Designing a minibinder against a DUF3124 protein

The target, a DUF3124 domain-containing protein from Burkholderiales, or possibly one domain of it: MKRPRLRTVLAAGAAAASLLCVPARAAIERLDDSASPRAQVRSDFANAQGMDGHMLVLPLGRVEYRLATAPHVGRRARIFYVIPAMVAGLRSPAGMLVQWRGNGAFAGGSGRPGDRVQVWNGVVQSPWMNETFELTLRVDPRELRMPSGSALSFESFFEIETLP

The starting binder, 78 residues long: EKRIRVKMIVEVGGEVKEKDFRMYEDAAEAAVRLLSRALLRKYPNFDRFHVEFSETENEELVRRLREIVERVKREARQ

This is the structural model for those sequences.
Amino acid sequence: MKRPRLRTVLAAGAAAASLLCVPARAAIERLDDSASPRAQVRSDFANAQGMDGHMLVLPLGRVEYRLATAPHVGRRARIFYVIPAMVAGLRSPAGMLVQWRGNGAFAGGSGRPGDRVQVWNGVVQSPWMNETFELTLRVDPRELRMPSGSALSFESFFEIETLP
Amino acid sequence: EKRIRVKMIVEVGGEVKEKDFRMYEDAAEAAVRLLSRALLRKYPNFDRFHVEFSETENEELVRRLREIVERVKREARQ
Repeated sequence: MKRPRLRTVLAAGAAAASLLCVPARAAIERLDDSASPRAQVRSDFANAQGMDGHMLVLPLGRVEYRLATAPHVGRRARIFYVIPAMVAGLRSPAGMLVQWRGNGAFAGGSGRPGDRVQVWNGVVQSPWMNETFELTLRVDPRELRMPSGSALSFESFFEIETLP
Repeated sequence: EKRIRVKMIVEVGGEVKEKDFRMYEDAAEAAVRLLSRALLRKYPNFDRFHVEFSETENEELVRRLREIVERVKREARQ
């Protein structure tokens, strides 16, 4: 083999070795929350606690999540709280802010319908992660699309992003 | 796409408090009900509550909104 073809073969061999050494891409998947109590968030506004400007403030209490994490044990990961873009009774995502406080490993935060908010990072060490959020909604009633007596409702979920 | 202006006026202890909104007409029945309740819960000892409607040609809607306001006022005085 002439020297240019030997360099081409070495480049191909180096490329093959580089492919074998390429770090795995992050994988994103929905966490199995089927063991959770029913986690649908509903509000009929009966307990609205006042206004912050034009926004109604709705404390909703505790929502419990039981997340099956066994497939991910030993892997470095990030976990995201995902608020559905579609909220029954809401005209647009701008009409609602979801606020939560964690009381376990997951961080508190806020987001709007369609948002994906990181709540945890680390190495998954347990086949289960059980978390409770205390939820508060801030709702612009001008963005509602509800018949009288209807309720807002949505069901949040979690995604996990695993790293090599 | 049609909008309505809603001005809510609360008199409490000799003071006047006003809130001024523009909203879609198809949101107005829910919005007026909920905002009126929230405002009167904030000022449960109000002397007067009045809501003005303007910037709309929808007279039937305004009539329904006035009925909603009167119901909320009655409930708040109980």

The site included the target's Phe45, Met51 and Leu56, a short helix carrying Pro141 and Arg142, and Arg91 in a loop. The binder faced it with its second strand, its first helix and the loop between them. Every structure and effect described here came from comparing computer predictions, and none was measured.

We began with R22W, Y24W, L35H and R41Y. On the strand, Arg22 had grazed the target's Arg142 and Tyr24 had rested against its Arg91. On the helix, Leu35 had met the target's Pro141, and Arg41 had hydrogen-bonded to the backbone of its Ala46. With these mutations, the forecast was that affinity would decrease. The variant had no reliable placement on the target, so no single mutation could be blamed.

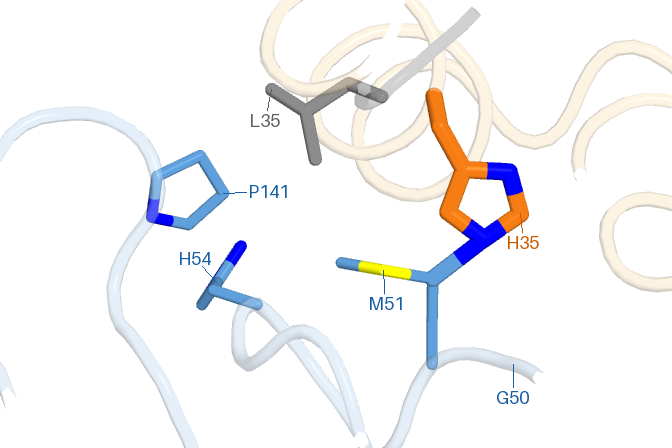
L35H near the target's Met51, His54 and Pro141, with the old side chain gray, the new one orange and target residues blue. In every panel, a dashed line is a polar contact in that particular model; the description keeps to bonds found in a majority of the models.

Next came F21M and R22P on the strand. Both old residues had brushed the target's Arg142, and Phe21 also its His54. What the pair did, basically, was boost predicted binding, and this became the best design so far. Met21 now lay against Arg142, while Pro22 still only skimmed it. Flexible methionine may have fitted better than a rigid ring, though proline's restraint of the backbone could also have helped.

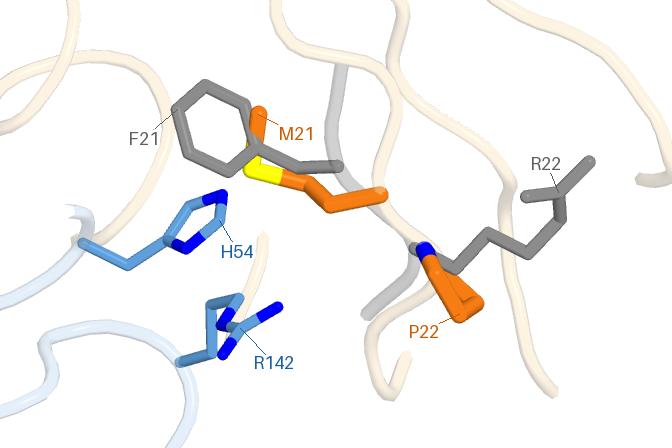
F21M and R22P beside the target's His54 and Arg142.

Y24W was then tried alone, replacing the tyrosine that leaned on the target's Arg91. Our calculations indicated that it strongly disfavored complex formation. No trustworthy complex emerged. Aromatic rings often stack well with arginine, so the likelier trouble was tryptophan's greater bulk.

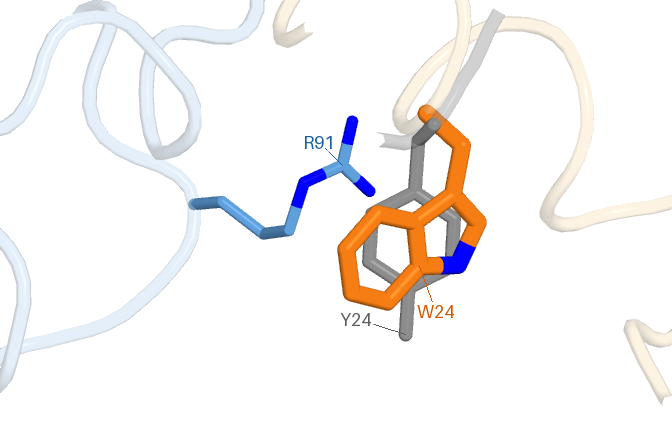
Y24W and the target's Arg91, with the variant laid onto the earlier pose.

L34K and L35F changed neighbors on the helix. Leu34 had contacted the target's Phe45 and Leu56, and Leu35 its Met51, His54 and Pro141. With both in place, the binder was predicted to fall far below the best design so far. Its position became uncertain. A charge facing that greasy patch, a crowding ring, or both could have been responsible.

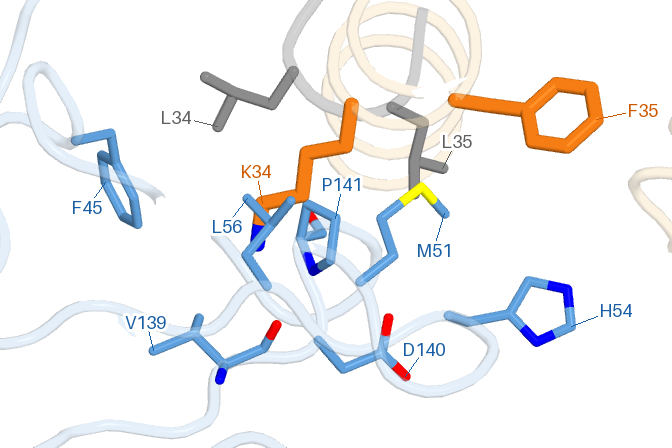
L34K and L35F near the target's Phe45, Met51, Leu56 and Pro141, overlaid on the earlier pose.

Another variant combined A27E in the loop with A31G, L34V and R37A on the helix. Ala27 had touched the target's Arg142, Ala31 its Pro141 and Arg142, and Leu34 its Phe45 and Leu56, while Arg37 had just reached its Ala46. Given these changes, affinity was expected to drop sharply. No clear binding arrangement was found. Glycine and valine both suit a helix less well than the residues they replaced, which may have contributed.

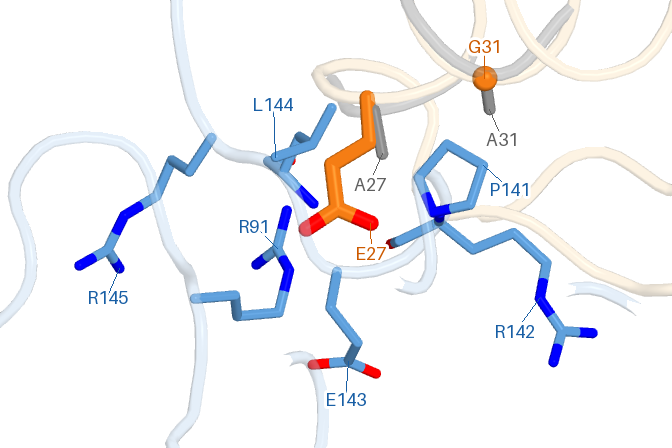
A27E and A31G near the target's Pro141 and Arg142, overlaid on the earlier pose.

We turned to E1G, R33A, L34H and R41E. Glu1, at the binder's tip, had formed a salt bridge with the target's Arg91. Arg33 had grazed the target's Ser148, Leu34 had met its Phe45 and Leu56, and Arg41 had bonded to its Ala48 backbone. What this set did was greatly reduce predicted binding, leaving no dependable pose. Glutamate's side chain could not donate the hydrogen bond arginine had, and histidine was polar for that patch, but neither effect was isolated.

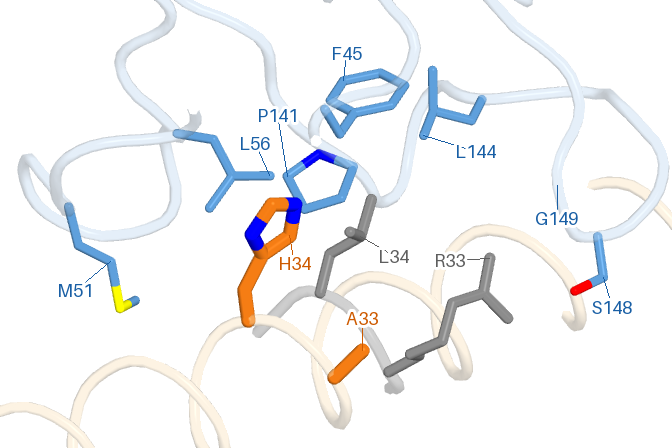
L34H and R33A near the target's Phe45, Leu56 and Ser148, overlaid on the earlier pose.

E1R and D26E altered two acidic residues, at the tip and in the loop, that had each formed a salt bridge with the target's Arg91. The calculations indicated that the pair weighed heavily against complex formation. The binder could not be placed with confidence. Arg1 may have repelled Arg91, or the longer Glu26 may have fitted the loop poorly.

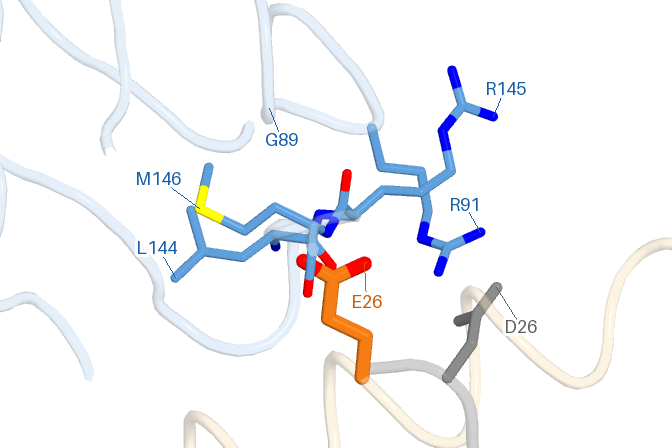
D26E near the target's Arg91, Arg145 and Met146, overlaid on the earlier pose.

Then came M23E on the strand, with A30F, R37V and R41F on the helix. Met23 had lain against the target's Arg142, Ala30 and Arg37 had skimmed its Leu144 and Ala46 respectively, and Arg41 had bonded to its Ala48 backbone. So altered, the binder was predicted to underperform the best design so far by a wide margin. Its docking was unresolved. Plausible costs included a bulky ring at position 30 and the loss of a hydrogen-bond donor at 41.

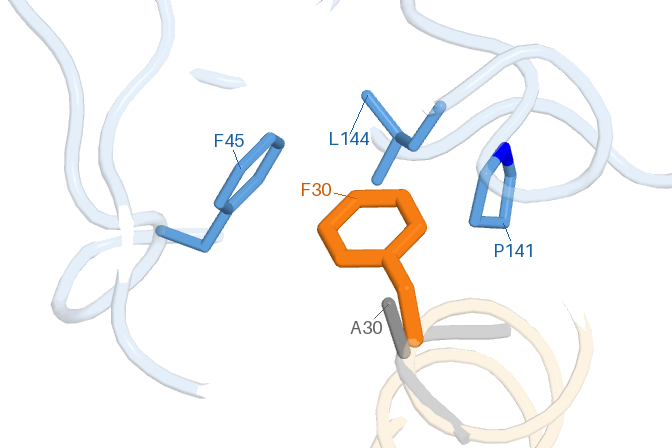
A30F near the target's Phe45, Pro141 and Leu144, overlaid on the earlier pose.

K19Q and A31M followed. Lys19 on the strand had contacted the target's Met51, and Ala31 on the helix its Pro141 and Arg142. With these two mutations, affinity was expected to decrease. No convincing pose remained. Methionine may have been too long for a spot where alanine already reached the target, although Gln19 could have shared the blame.

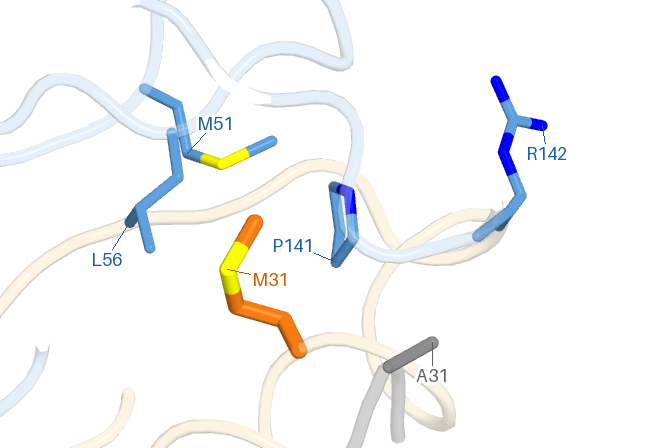
A31M near the target's Met51, Leu56, Pro141 and Arg142.

E1S and Y24E replaced two partners of the target's Arg91: the salt-bridging Glu1 and the adjoining Tyr24. What they did, basically, was leave predicted binding about as it was, and they were not kept. Ser1 made no lasting contact, while Glu24 still lay against Arg91. A ring was apparently not essential at position 24, and the new negative charge may have offset the one removed.

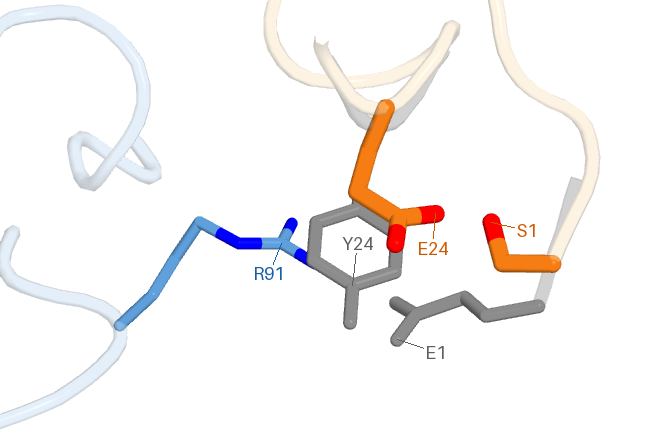
Y24E and E1S with the target's Arg91.

The next variant carried K19L, A30V, L35I and R41K. Lys19 had touched the target's Met51, Ala30 had brushed its Leu144, Leu35 had met its Met51, His54 and Pro141, and Arg41 had bonded to its Ala48 backbone. Our calculations indicated that the set favored complex formation, and it became the best design so far. Leu19 contacted the target's Gly53, Val30 grazed Leu144 and Met146, Ile35 held on to Pro141, and Lys41 preserved the hydrogen bond. The binder's Met21 lost its contact with Arg142. Modest nonpolar replacements may have suited this surface, but the contacts did not single out a cause.

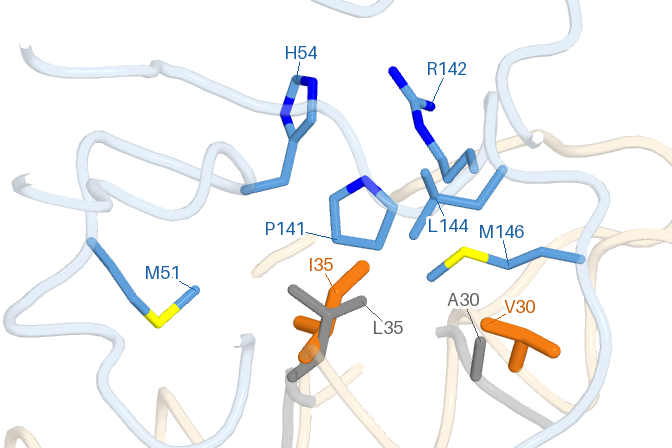
L35I and A30V near the target's Met51, Pro141, Leu144 and Met146.

K41Y alone replaced the helix lysine that bonded to the target's Ala48 backbone. With it in place, the modelled binder underperformed the best design so far. Tyr41 only brushed the target's Ala48 and Gln49, and the hydrogen bond was gone. A flexible, positively charged donor probably reached that backbone more easily than a stiff ring did.

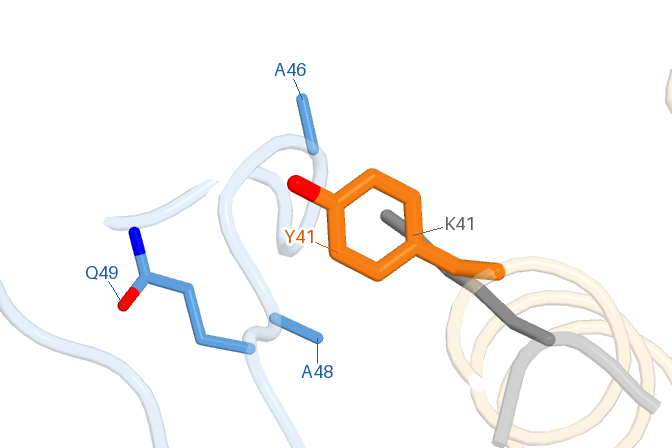
K41Y beside the target's Ala46, Ala48 and Gln49.

L34A shortened the helix leucine, which by then touched the target's Phe45, Leu56 and Pro141. With this mutation, affinity was expected to increase greatly, and it gave us a new best design so far. Ala34 still met Phe45 and Leu56, but the pose shifted. The binder's Met21 gained contacts with the target's Pro141 and Arg142, and Pro22 settled against Arg142. In exchange, Met23 left Arg142, Ala31 left Pro141, and Asp26 lost its salt bridge to Arg91. Leucine had probably propped the helix away from a better seat. The earlier variants with lysine, valine or histidine here had all used something larger than alanine, though always alongside other mutations.

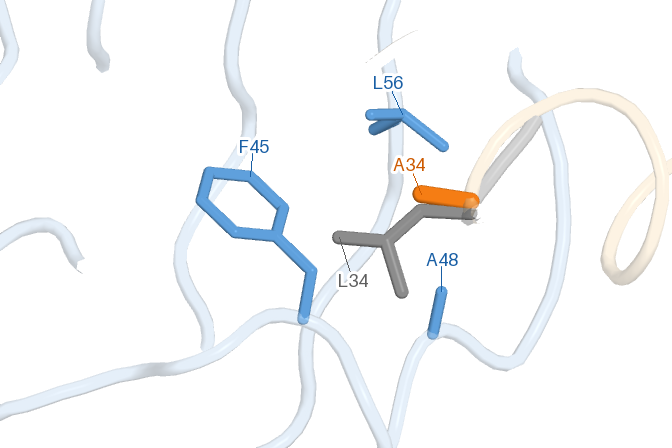
L34A near the target's Phe45, Ala48 and Leu56, with the old binder laid onto the new pose.

V30R and A34E put charges on the helix. Val30 had nestled against the target's Phe45, Met146 and Ser150, and Ala34 against its Phe45 and Leu56. What this pair did was sharply reduce predicted binding. Arg30 hydrogen-bonded to the target's backbone at Pro147 and Ser150, but Glu34 kept only Phe45. The pose shifted again: the binder's Ala31 regained Pro141, while Met21 lost His54 and Pro141, and Pro22 lost Arg142. The new hydrogen bonds apparently could not repay the disrupted nonpolar fit.

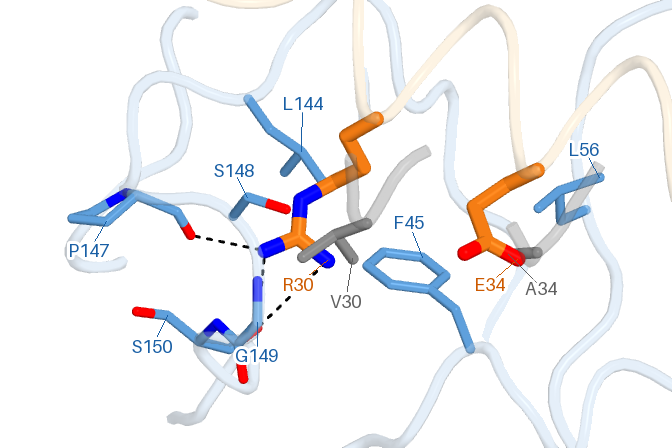
V30R and A34E near the target's Phe45, Leu56, Pro147 and Ser150.

We then tried P22R, A34F, A38P and F53Y. Pro22 had contacted the target's Arg142, Ala34 its Phe45 and Leu56, and Ala38 its Gly50 and Met51. Phe53, on the binder's third strand, had no steady contact. The calculations indicated that these mutations strongly disfavored complex formation, and no credible pose was found. Bulk at position 34 and a helix-breaking proline at 38 were both reasonable suspects.

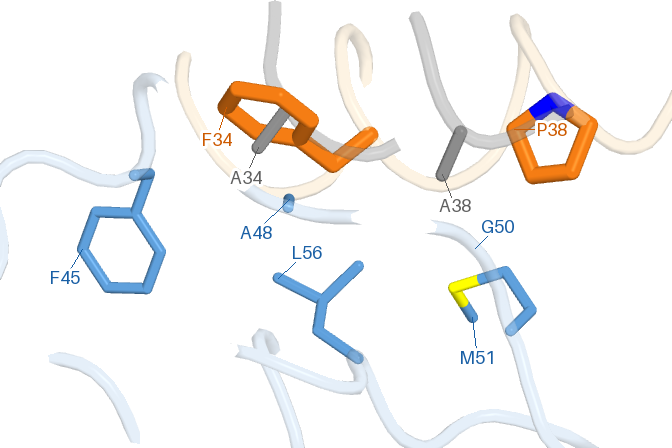
A34F and A38P near the target's Phe45, Gly50, Met51 and Leu56.

E1L and D20G changed residues with only glancing contacts, Glu1 at the tip with the target's Arg145 and Asp20 on the strand with its His54. With both in place, the binder was predicted to roughly match the best design so far, which we retained. Leu1 lay against Arg145, and the Gly20 backbone hydrogen-bonded to His54. These contacts may have been too peripheral to matter.

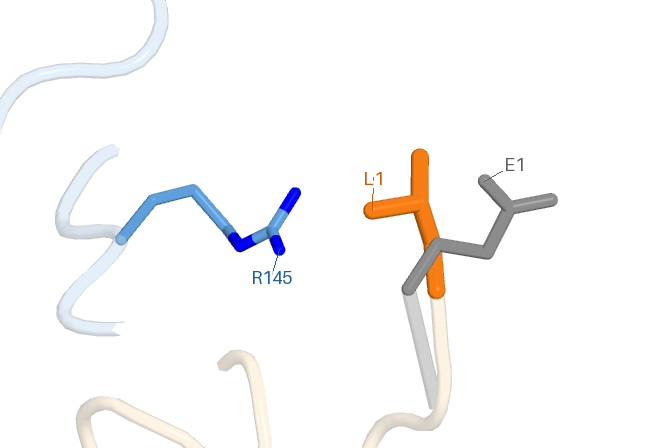
E1L beside the target's Arg145.

L19R, A34Q, A38L and K42E came together. Leu19 had rested on the target's Met51, Ala34 on its Phe45 and Leu56, and Ala38 on its Gly50 and Met51, while Lys42 on the helix had grazed Met51. Given these mutations, affinity was expected to fall steeply. Arg19 and Arg37 gained hydrogen bonds to the target's backbone at Gly53 and Ala48 respectively, Leu38 spread onto Ala48 and Gln49, and Glu42 still skimmed Met51. However, Gln34 traded Leu56 for Ala46, and the binder's Met21 lost His54, Pro141 and Arg142. Larger side chains on the helix probably pried the strand away.

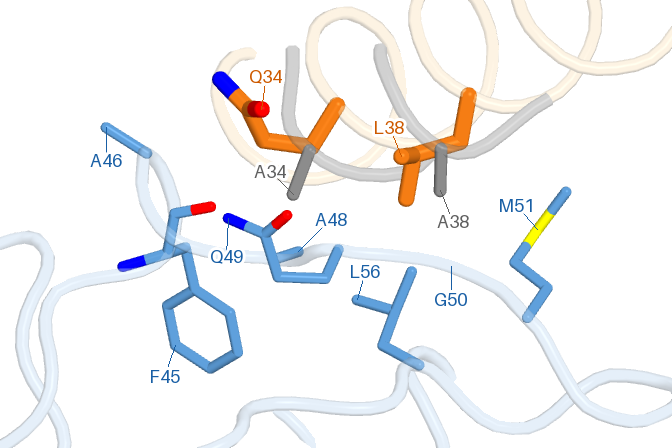
A38L and A34Q near the target's Phe45, Ala48, Gly50, Met51 and Leu56.

The best design overall carried K19L, F21M, R22P, A30V, L34A, L35I and R41K. It had a confidently modelled interface and was predicted to bind far better than the start.

Its sequence: EKRIRVKMIVEVGGEVKELDMPMYEDAAEVAVRAISRALLKKYPNFDRFHVEFSETENEELVRRLREIVERVKREARQ

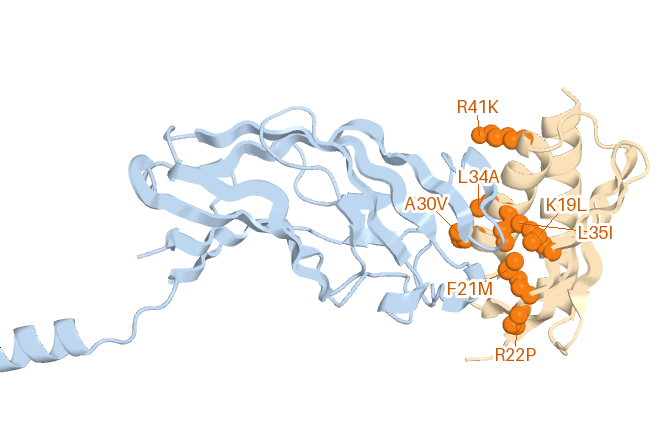
The whole final complex, with the target pale blue, the binder pale orange and side chains that differ from the start as orange spheres.

So what did this target want? The predictions favored a close-fitting helix with compact nonpolar side chains. The clearest case was the binder's Ala34, against the target's Phe45 and Leu56. Around it, Val30 met the target's Phe45 and Met146, Ile35 its Met51, Leu56 and Pro141, and Ala38 its Gly50 and Met51, which Leu19 and Leu39 also covered. On the strand, flexible Met21 reached the target's His54, Pro141 and Arg142, with Pro22 beside it. Support for these neighbors came from contacts and combined mutations, so it was less direct.

At the edges, the predictions favored a long, positively charged donor at binder position 41 for the target's Ala48 backbone. The binder's Tyr24 hydrogen-bonded to the target's Arg91 and Asp26 formed a salt bridge with its Arg145, although glutamate at 24 had been tolerated in an earlier variant. The predictions argued against tryptophan at 24, tyrosine at 41 and, more tentatively, bulk or charge at 30, 34 and 38. Extra hydrogen bonds did not rescue variants that had loosened the central fit.